Interviewer: The starting design is a 71-residue minibinder against SufU, a zinc-dependent sulfurtransferase from Pseudomonadota.

The target sequence is: MMDDIYNNRILDFAGNIPRIGILENADAEAVAHSKLCGSKVRIWLKMDGDVITDFAHDVKACALGQASSSIMARHVIGAQASEIRQARDEMLAMLKSDGEGPTGRFEDMRFLKPVKDYKARHASTMLTFDAVVDAIVQIEARRLATAV

The binder starts as: DPFAKFEDPRFRRLARKYAERLRSPPPAPAAIGEFLRDVARAQASARSARERRRIMRDYRRFAREYVFLPP

Modelled complex:
């Protein structure tokens, strides 16, 4: 059961999503889509080395997915690729395996811990992570191809 | 009346006002903000701790059924 603190923080994040729009000259664009609930997150990303330097997104999700995307957008600039991958793993563990949730830069994702009781909404809250990891993989693959 | 389940008359009015606006995916961020401000005003107008608890029970039920887990 969700309590007032979690409900208030989740709705505040969902109602105040930063970086909505597109990013001109992005290094990668990625879409993550949940077939279960129809939610869709599109992101644009720029990186310098392993560090994310710019981000924009278009979010079509339930309020829980909006909150997850909001938190991502607030903290993704300056993150290393490894931090995104770690946060995704920690988020999934929080939802599926009673994990404590992401630490450090993405710690506010812990406000989404109550979502563990709503299995049908797990996918919606993961879409932003899936899209950002996809974009990182695209950039890494292109770098490998051009470095060889 | 789907809103009869809400205990507080002030909250019942809010539920009617926001149910369709917040159920639609994706709910507009502005509508979420308006709703939160109206809940805060209802809490501020409550005359007792009992009334505040009643409003908060209604808020939790509404958030679950209309915002987080709409059909």
């Amino acid at each position: 059961m969700m309590d007032d603190i979690y409900n208030n923080r989740i709705l505040d994040f969902a109602g105040n999503i930063p970086r909505i729009g597109i990013l001109e000259n992005a290094d990668a664009e990625a879409v993550a889509h949940s077939k279960l609930c129809g939610s869709k997150v599109r992101i644009w990303l720029k990186m310098d080395g392993d560090v994310i330097t710019d981000f924009a997104h278009d979010v079509k999700a339930c309020a829980l997915g909006q909150a997850s995307s909001s938190i991502m957008a607030r903290h993704v600039i300056g993150a290393q690729a490894s931090e995104i991958r770690q946060a995704r793993d920690e988020m999934l563990a929080m939802l599926k395996s009673d994990g404590e949730g992401p630490t450090g830069r993405f710690e506010d994702m812990r406000f989404l811990k109550p979502v563990k009781d709503y299995k049908a909404r797990h996918a919606s809250t993961m879409l932003t992570f899936d899209a950002v990891v996809d974009a990182i993989v695209q950039i890494e693959a292109r770098r490998l191809a051009t470095a060889v | 009346d789907p809103f009869a389940k809400f205990e507080d008359p002030r909250f019942r009015r809010l539920a009617r006002k926001y149910a369709e606006r917040l159920r639609s995916p994706p709910p507009a961020p502005a509508a979420i903000g308006e709703f939160l401000r109206d809940v805060a005003r209802a809490q501020a107008s409550a005359r007792s701790a009992r009334e505040r608890r009643r409003i908060m029970r209604d808020y939790r039920r509404f958030a679950r059924e209309y915002v987080f887990l709409p059909p």

How does it sit?

Designer: Its second and third helices lie against the target helix carrying N7 and L11. Binder I32, L36, Y59, V67 and F68 surround target L11, while binder R60 forms a salt bridge with target D4. One binder loop meets target K60 and C62, and the tail reaches target Y118 and R121. All structures and outcomes here are computed, not measured.

Interviewer: What does the replacement L69Q do in that tail?

Designer: The predicted effect is negative. Leucine rests against target Y118 and R121, whereas the glutamine variant cannot be placed reliably. Losing a nonpolar contact may be the cost.

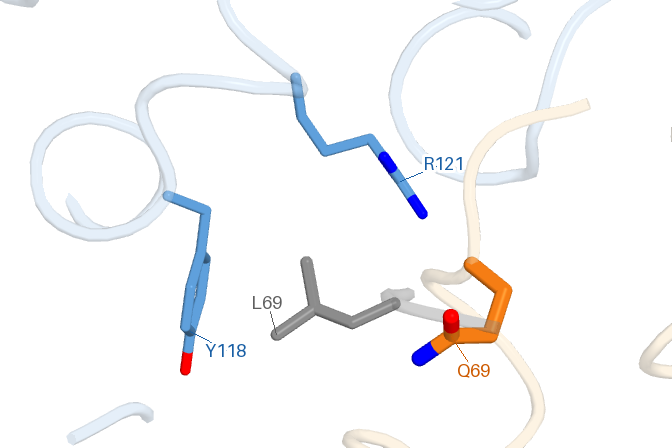
L69Q laid onto the earlier pose, with the old side chain gray, the new one orange, and target Y118 and R121 blue. Each close-up shows one of several predicted models, with close polar atoms joined by dashes; a bond that most other predictions lack is treated as absent in the text.

Interviewer: And D8N?

Designer: It comes out level. Charged or neutral, this loop residue has no lasting contact with the target.

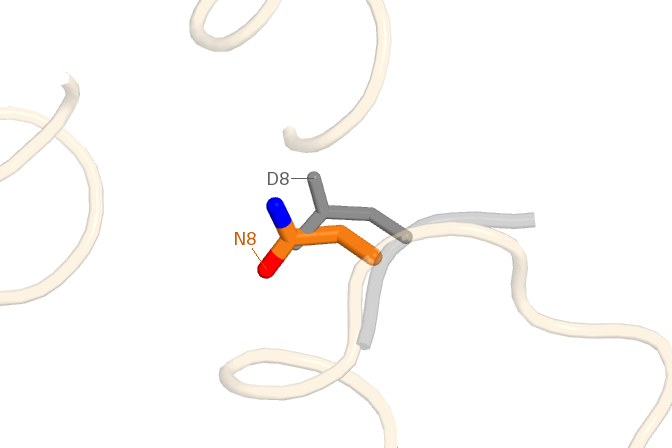
D8N, with no target residue near enough to draw.

Interviewer: What about F68L, at the end of the third helix?

Designer: The predicted effect is neutral. Leucine keeps the contacts with target N7, I10 and L11 and the backbone hydrogen bond to target R121, though it leaves target L64. The start remains the working design.

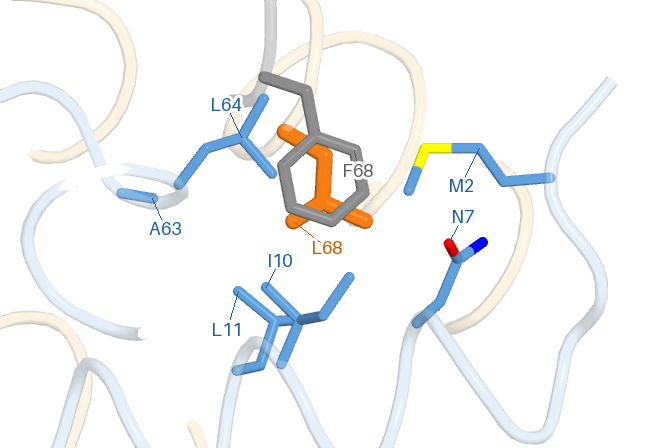
F68L with target M2, N7, I10, L11, A63 and L64.

Interviewer: How does P26S fare in the loop?

Designer: It comes out far ahead in the prediction and becomes the working design. Both residues touch target K60, but binder P25 now makes a backbone-to-backbone hydrogen bond with target C62. Binder F35 and L36 also pick up target L11 and D12, respectively, though some packing elsewhere goes. Removing proline's rigid ring may let the loop settle.

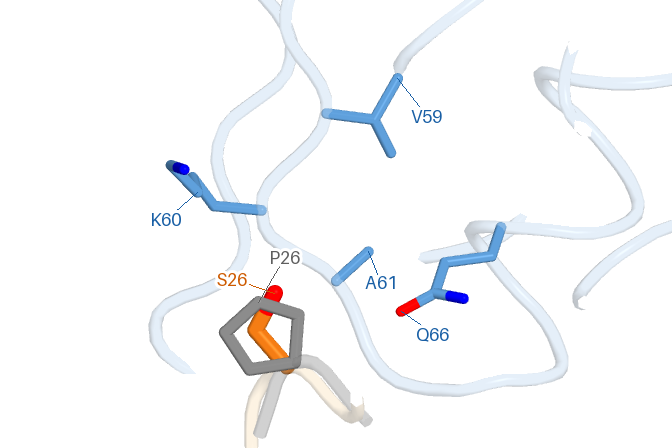
P26S with target V59, K60, A61 and Q66.

Interviewer: What happens with I32A in the second helix?

Designer: The predicted effect is strongly negative. Isoleucine covers target L11, A14 and G15, and with alanine no dependable binding arrangement emerges. A methyl group is probably too small to fill that patch.

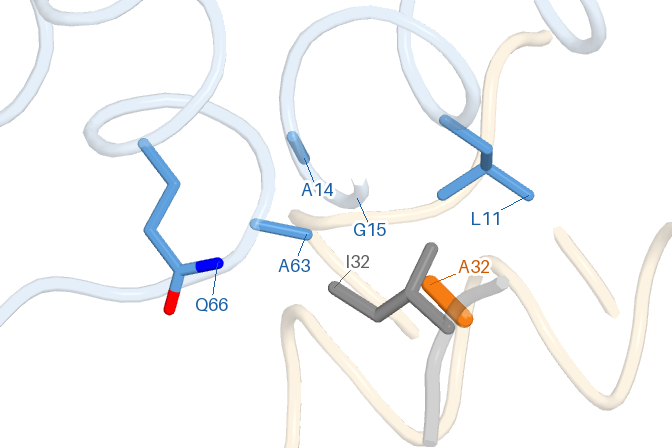
I32A laid onto the earlier pose, with target L11, A14, G15, A63 and Q66.

Interviewer: And F68Y?

Designer: That falls far behind in the prediction. Phenylalanine now lies against target N7, I10, L64 and Y118, and tyrosine keeps only I10 and L64 of these. Its hydroxyl may be hard to accommodate in this largely nonpolar site.

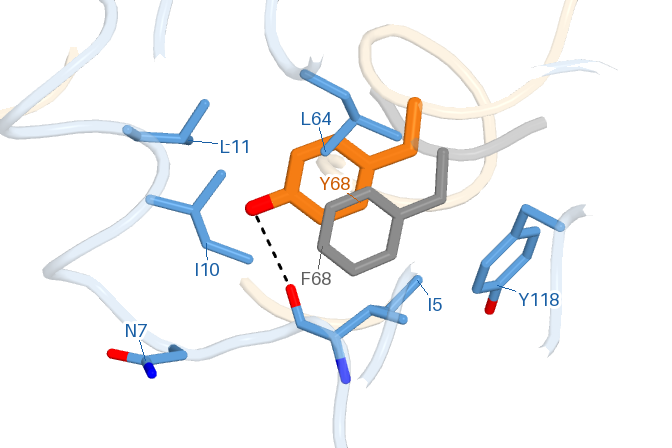
F68Y with target I5, N7, I10, L11, L64 and Y118.

Interviewer: What does A63V do in the binder's third helix?

Designer: Its predicted effect is positive, and it is carried forward. Alanine grazes target N7, while valine also brushes target L11. The extra bulk may fill a small gap, though the contacts stay light.

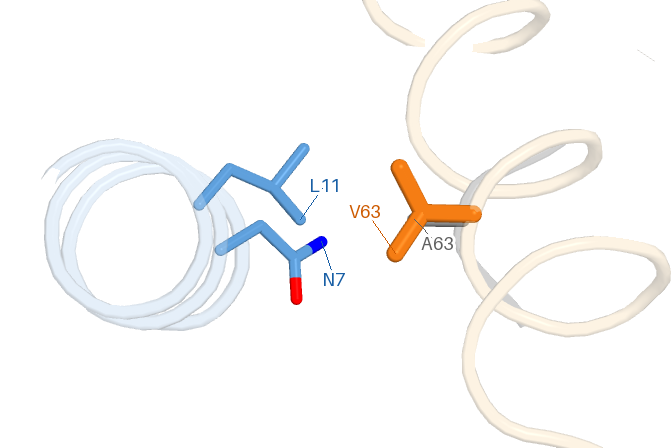
A63V with target N7 and L11.

Interviewer: This round returns to F68L, now alongside P26S/A63V. What happens?

Designer: Here it comes out far behind in the prediction. Leucine reaches target M2 and L11 but gives up target I10, Y118 and the backbone bond to R121. The starting phenylalanine has no Y118 contact to lose, which may explain why the same replacement is neutral there.

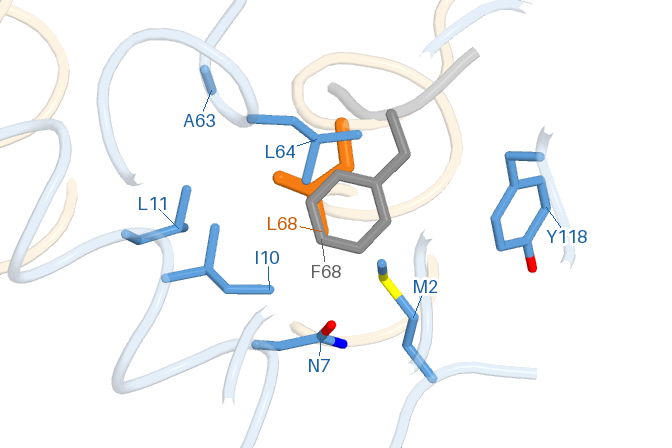
F68L with target M2, N7, I10, L11, A63, L64 and Y118.

Interviewer: What about L36S in the second helix?

Designer: The prediction is about unchanged, so leucine stays. It presses against target L11 and D12, whereas serine only skims L11. That packing seems dispensable.

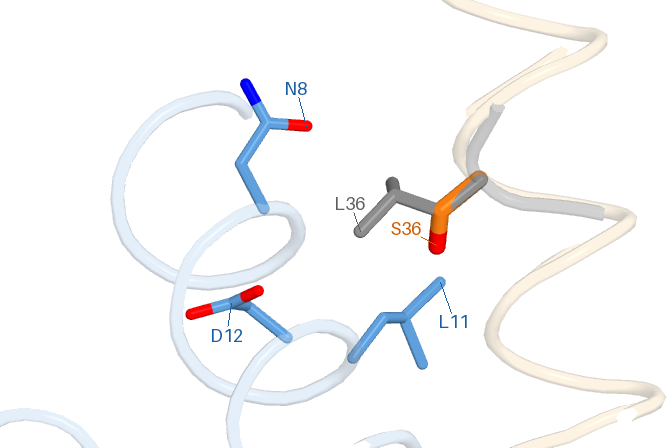
L36S with target N8, L11 and D12.

Interviewer: And M56Y in the third helix?

Designer: It comes out behind in the prediction. Both side chains rest on target D4, so the contacts do not explain the difference.

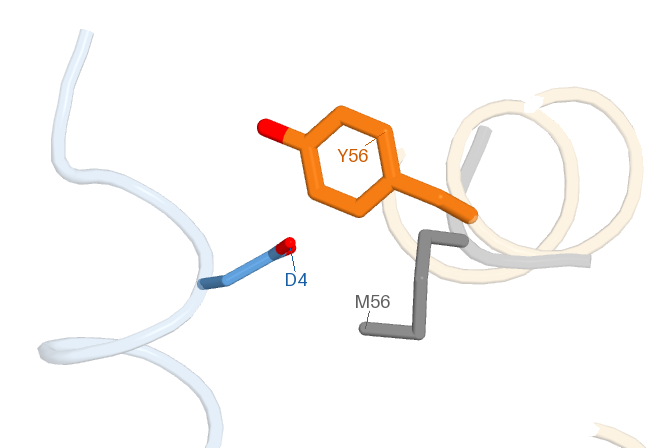
M56Y with target D4.

Interviewer: One turn along, how does R60H do?

Designer: The predicted effect is negative. Histidine hydrogen-bonds to target D4 and N7, but arginine's salt bridge to D4 is gone. A mostly uncharged ring is probably a poorer partner for that carboxylate.

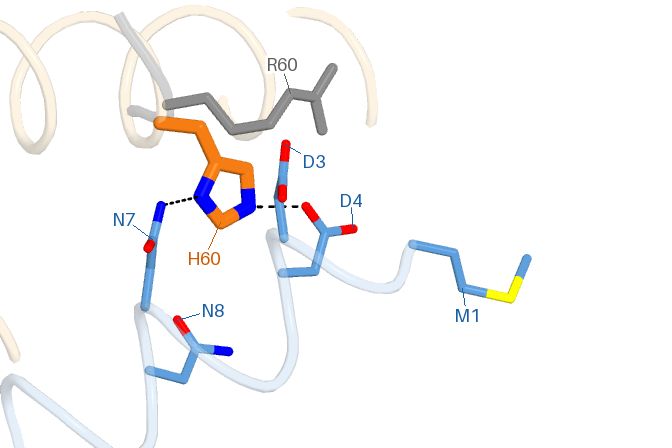
R60H with target M1, D3, D4, N7 and N8.

Interviewer: What comes of G33R in the second helix?

Designer: The predicted effect is strongly positive, and it joins the working design. Glycine hardly reaches target G15. Arginine lies along target G15 and N16 and hydrogen-bonds to the G15 backbone, plausibly anchoring the binder at the end of that target helix. Binder V67 also gains contact with target L11 and L64, and replacing glycine may steady the binder's own helix.

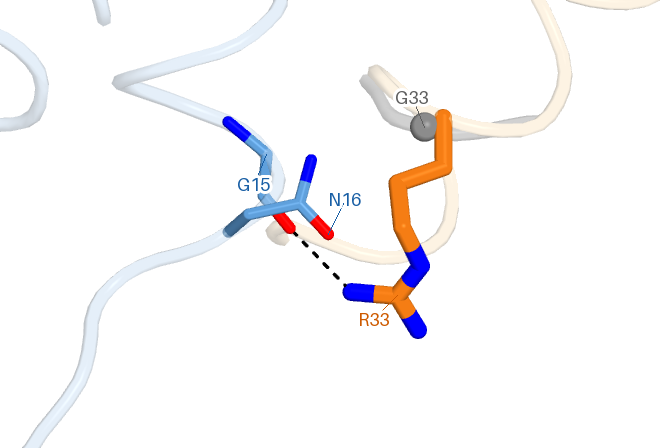
G33R with target G15 and N16.

Interviewer: Back in the loop, what about S26V?

Designer: It comes out level, and serine stays. Valine touches target K60 too, suggesting that being rid of proline matters more than having a hydroxyl.

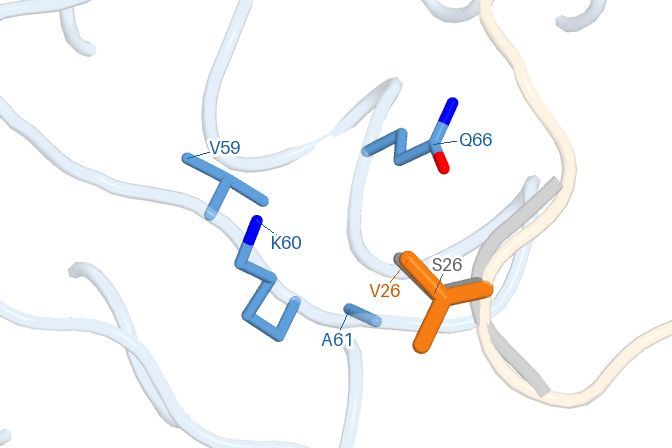
S26V with target V59, K60, A61 and Q66.

Interviewer: And next door, P25W?

Designer: Tryptophan comes out behind in the prediction. It reaches target C37, G38 and R121, but the backbone bond to target C62 disappears, as do binder V67's contacts with target L11, L64 and R121. The large ring may shift how the binder sits.

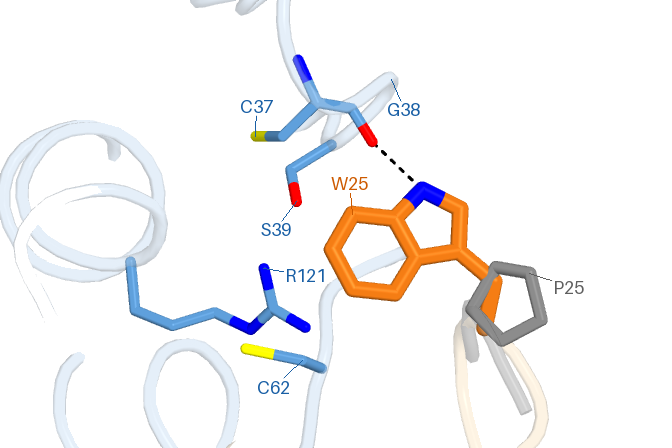
P25W with target C37, G38, S39, C62 and R121.

Interviewer: How does R60F compare with the working design?

Designer: It lands far behind in the prediction. Phenylalanine touches target D4 and N7 but offers neither a salt bridge nor histidine's hydrogen bonds, which may explain the large penalty. As with histidine, binder M56 and Y59 lose contact with target D4 and N7, respectively.

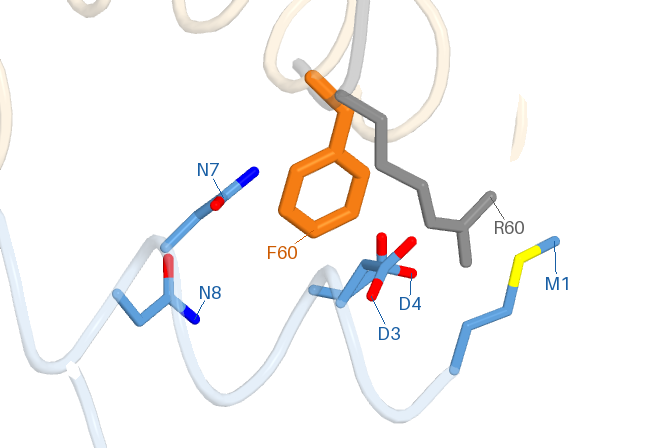
R60F with target M1, D3, D4, N7 and N8.

Interviewer: What does L69R do in the tail?

Designer: Its predicted effect is neutral, and it is not kept. Packing against target Y118 goes, but the backbone hydrogen bond that this position now makes to target R121 survives.

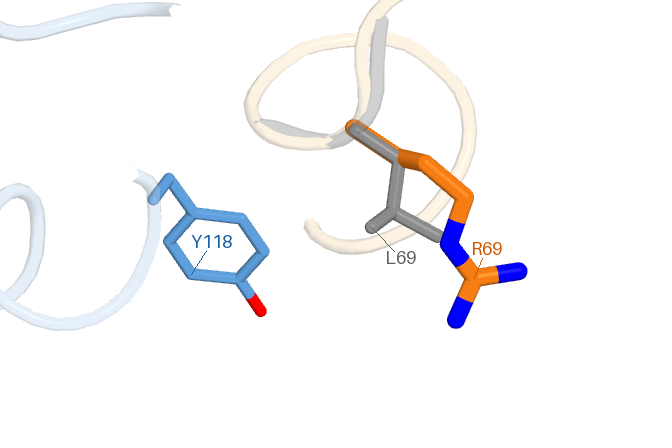
L69R with target Y118.

Interviewer: And L69V?

Designer: The predicted effect is negative. Valine keeps target Y118 but loses the bond to target R121, and binder V67 leaves target L11 and L64. Taken with arginine and glutamine, this suggests that the tail's placement counts for more than hydrophobicity alone.

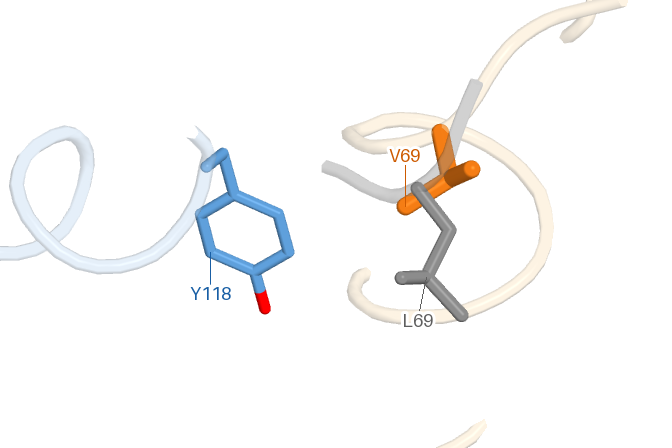
L69V with target Y118.

Interviewer: What about A44E in the second helix?

Designer: It comes out level, so alanine stays. Neither residue engages the target consistently.

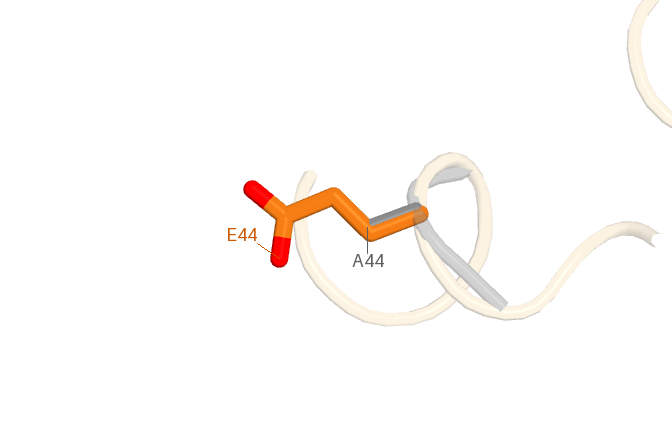
A44E, with no target residue near enough to draw.

Interviewer: And I32V?

Designer: The prediction hardly moves, and isoleucine is retained. Valine still covers target L11, A14 and G15, so a smaller branched side chain appears sufficient where alanine is not.

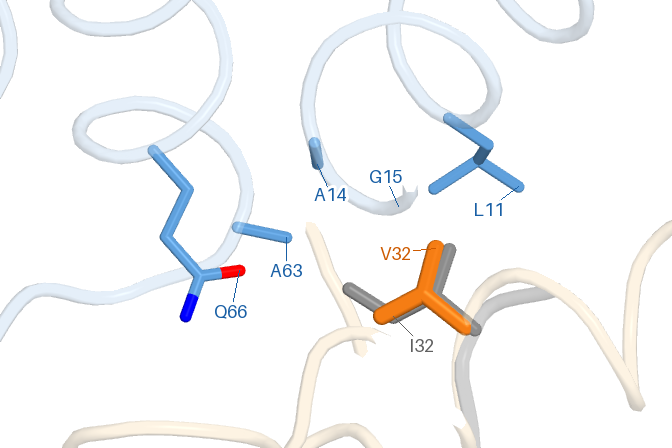
I32V with target L11, A14, G15, A63 and Q66.

Interviewer: Which design stands best overall?

Designer: The one carrying P26S/G33R/A63V, which comes out far ahead of the start in the prediction and has a confidently modelled interface.

Its sequence is: DPFAKFEDPRFRRLARKYAERLRSPSPAPAAIREFLRDVARAQASARSARERRRIMRDYRRFVREYVFLPP

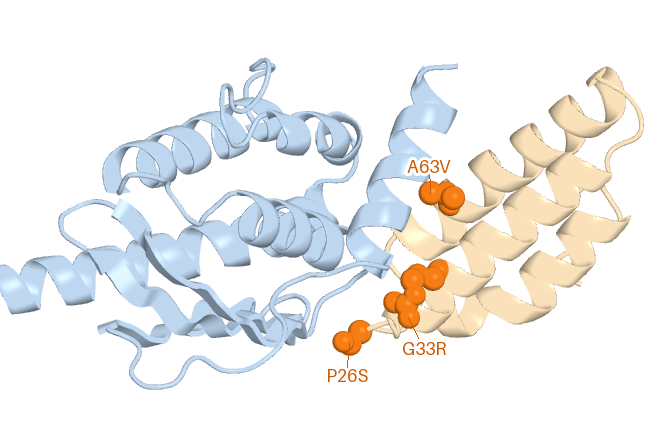
The whole final complex, with the target pale blue, the binder pale orange and the side chains that differ from the start as orange spheres.

Interviewer: What does this target want from a binder?

Designer: The predictions favor nonpolar cover around target L11, with isoleucine or valine at binder position 32 and valine at 63. They favor phenylalanine at binder 68, against target L64 and Y118. Arginines supply the polar anchors, binder R60 pairing with target D4 and binder R33 bonding to the target G15 backbone. Serine or valine at binder 26 goes with a backbone bond from the loop to target C62, and leucine or arginine at binder 69 with one to target R121.

On the binder, the predictions argue against proline at 26, alanine at 32, glycine at 33 and glutamine or valine at 69. They also disfavor tryptophan at 25, tyrosine at 56 or 68, and histidine or phenylalanine at 60. Leucine at 68 is tolerated in the starting design but is best avoided with P26S/A63V in place.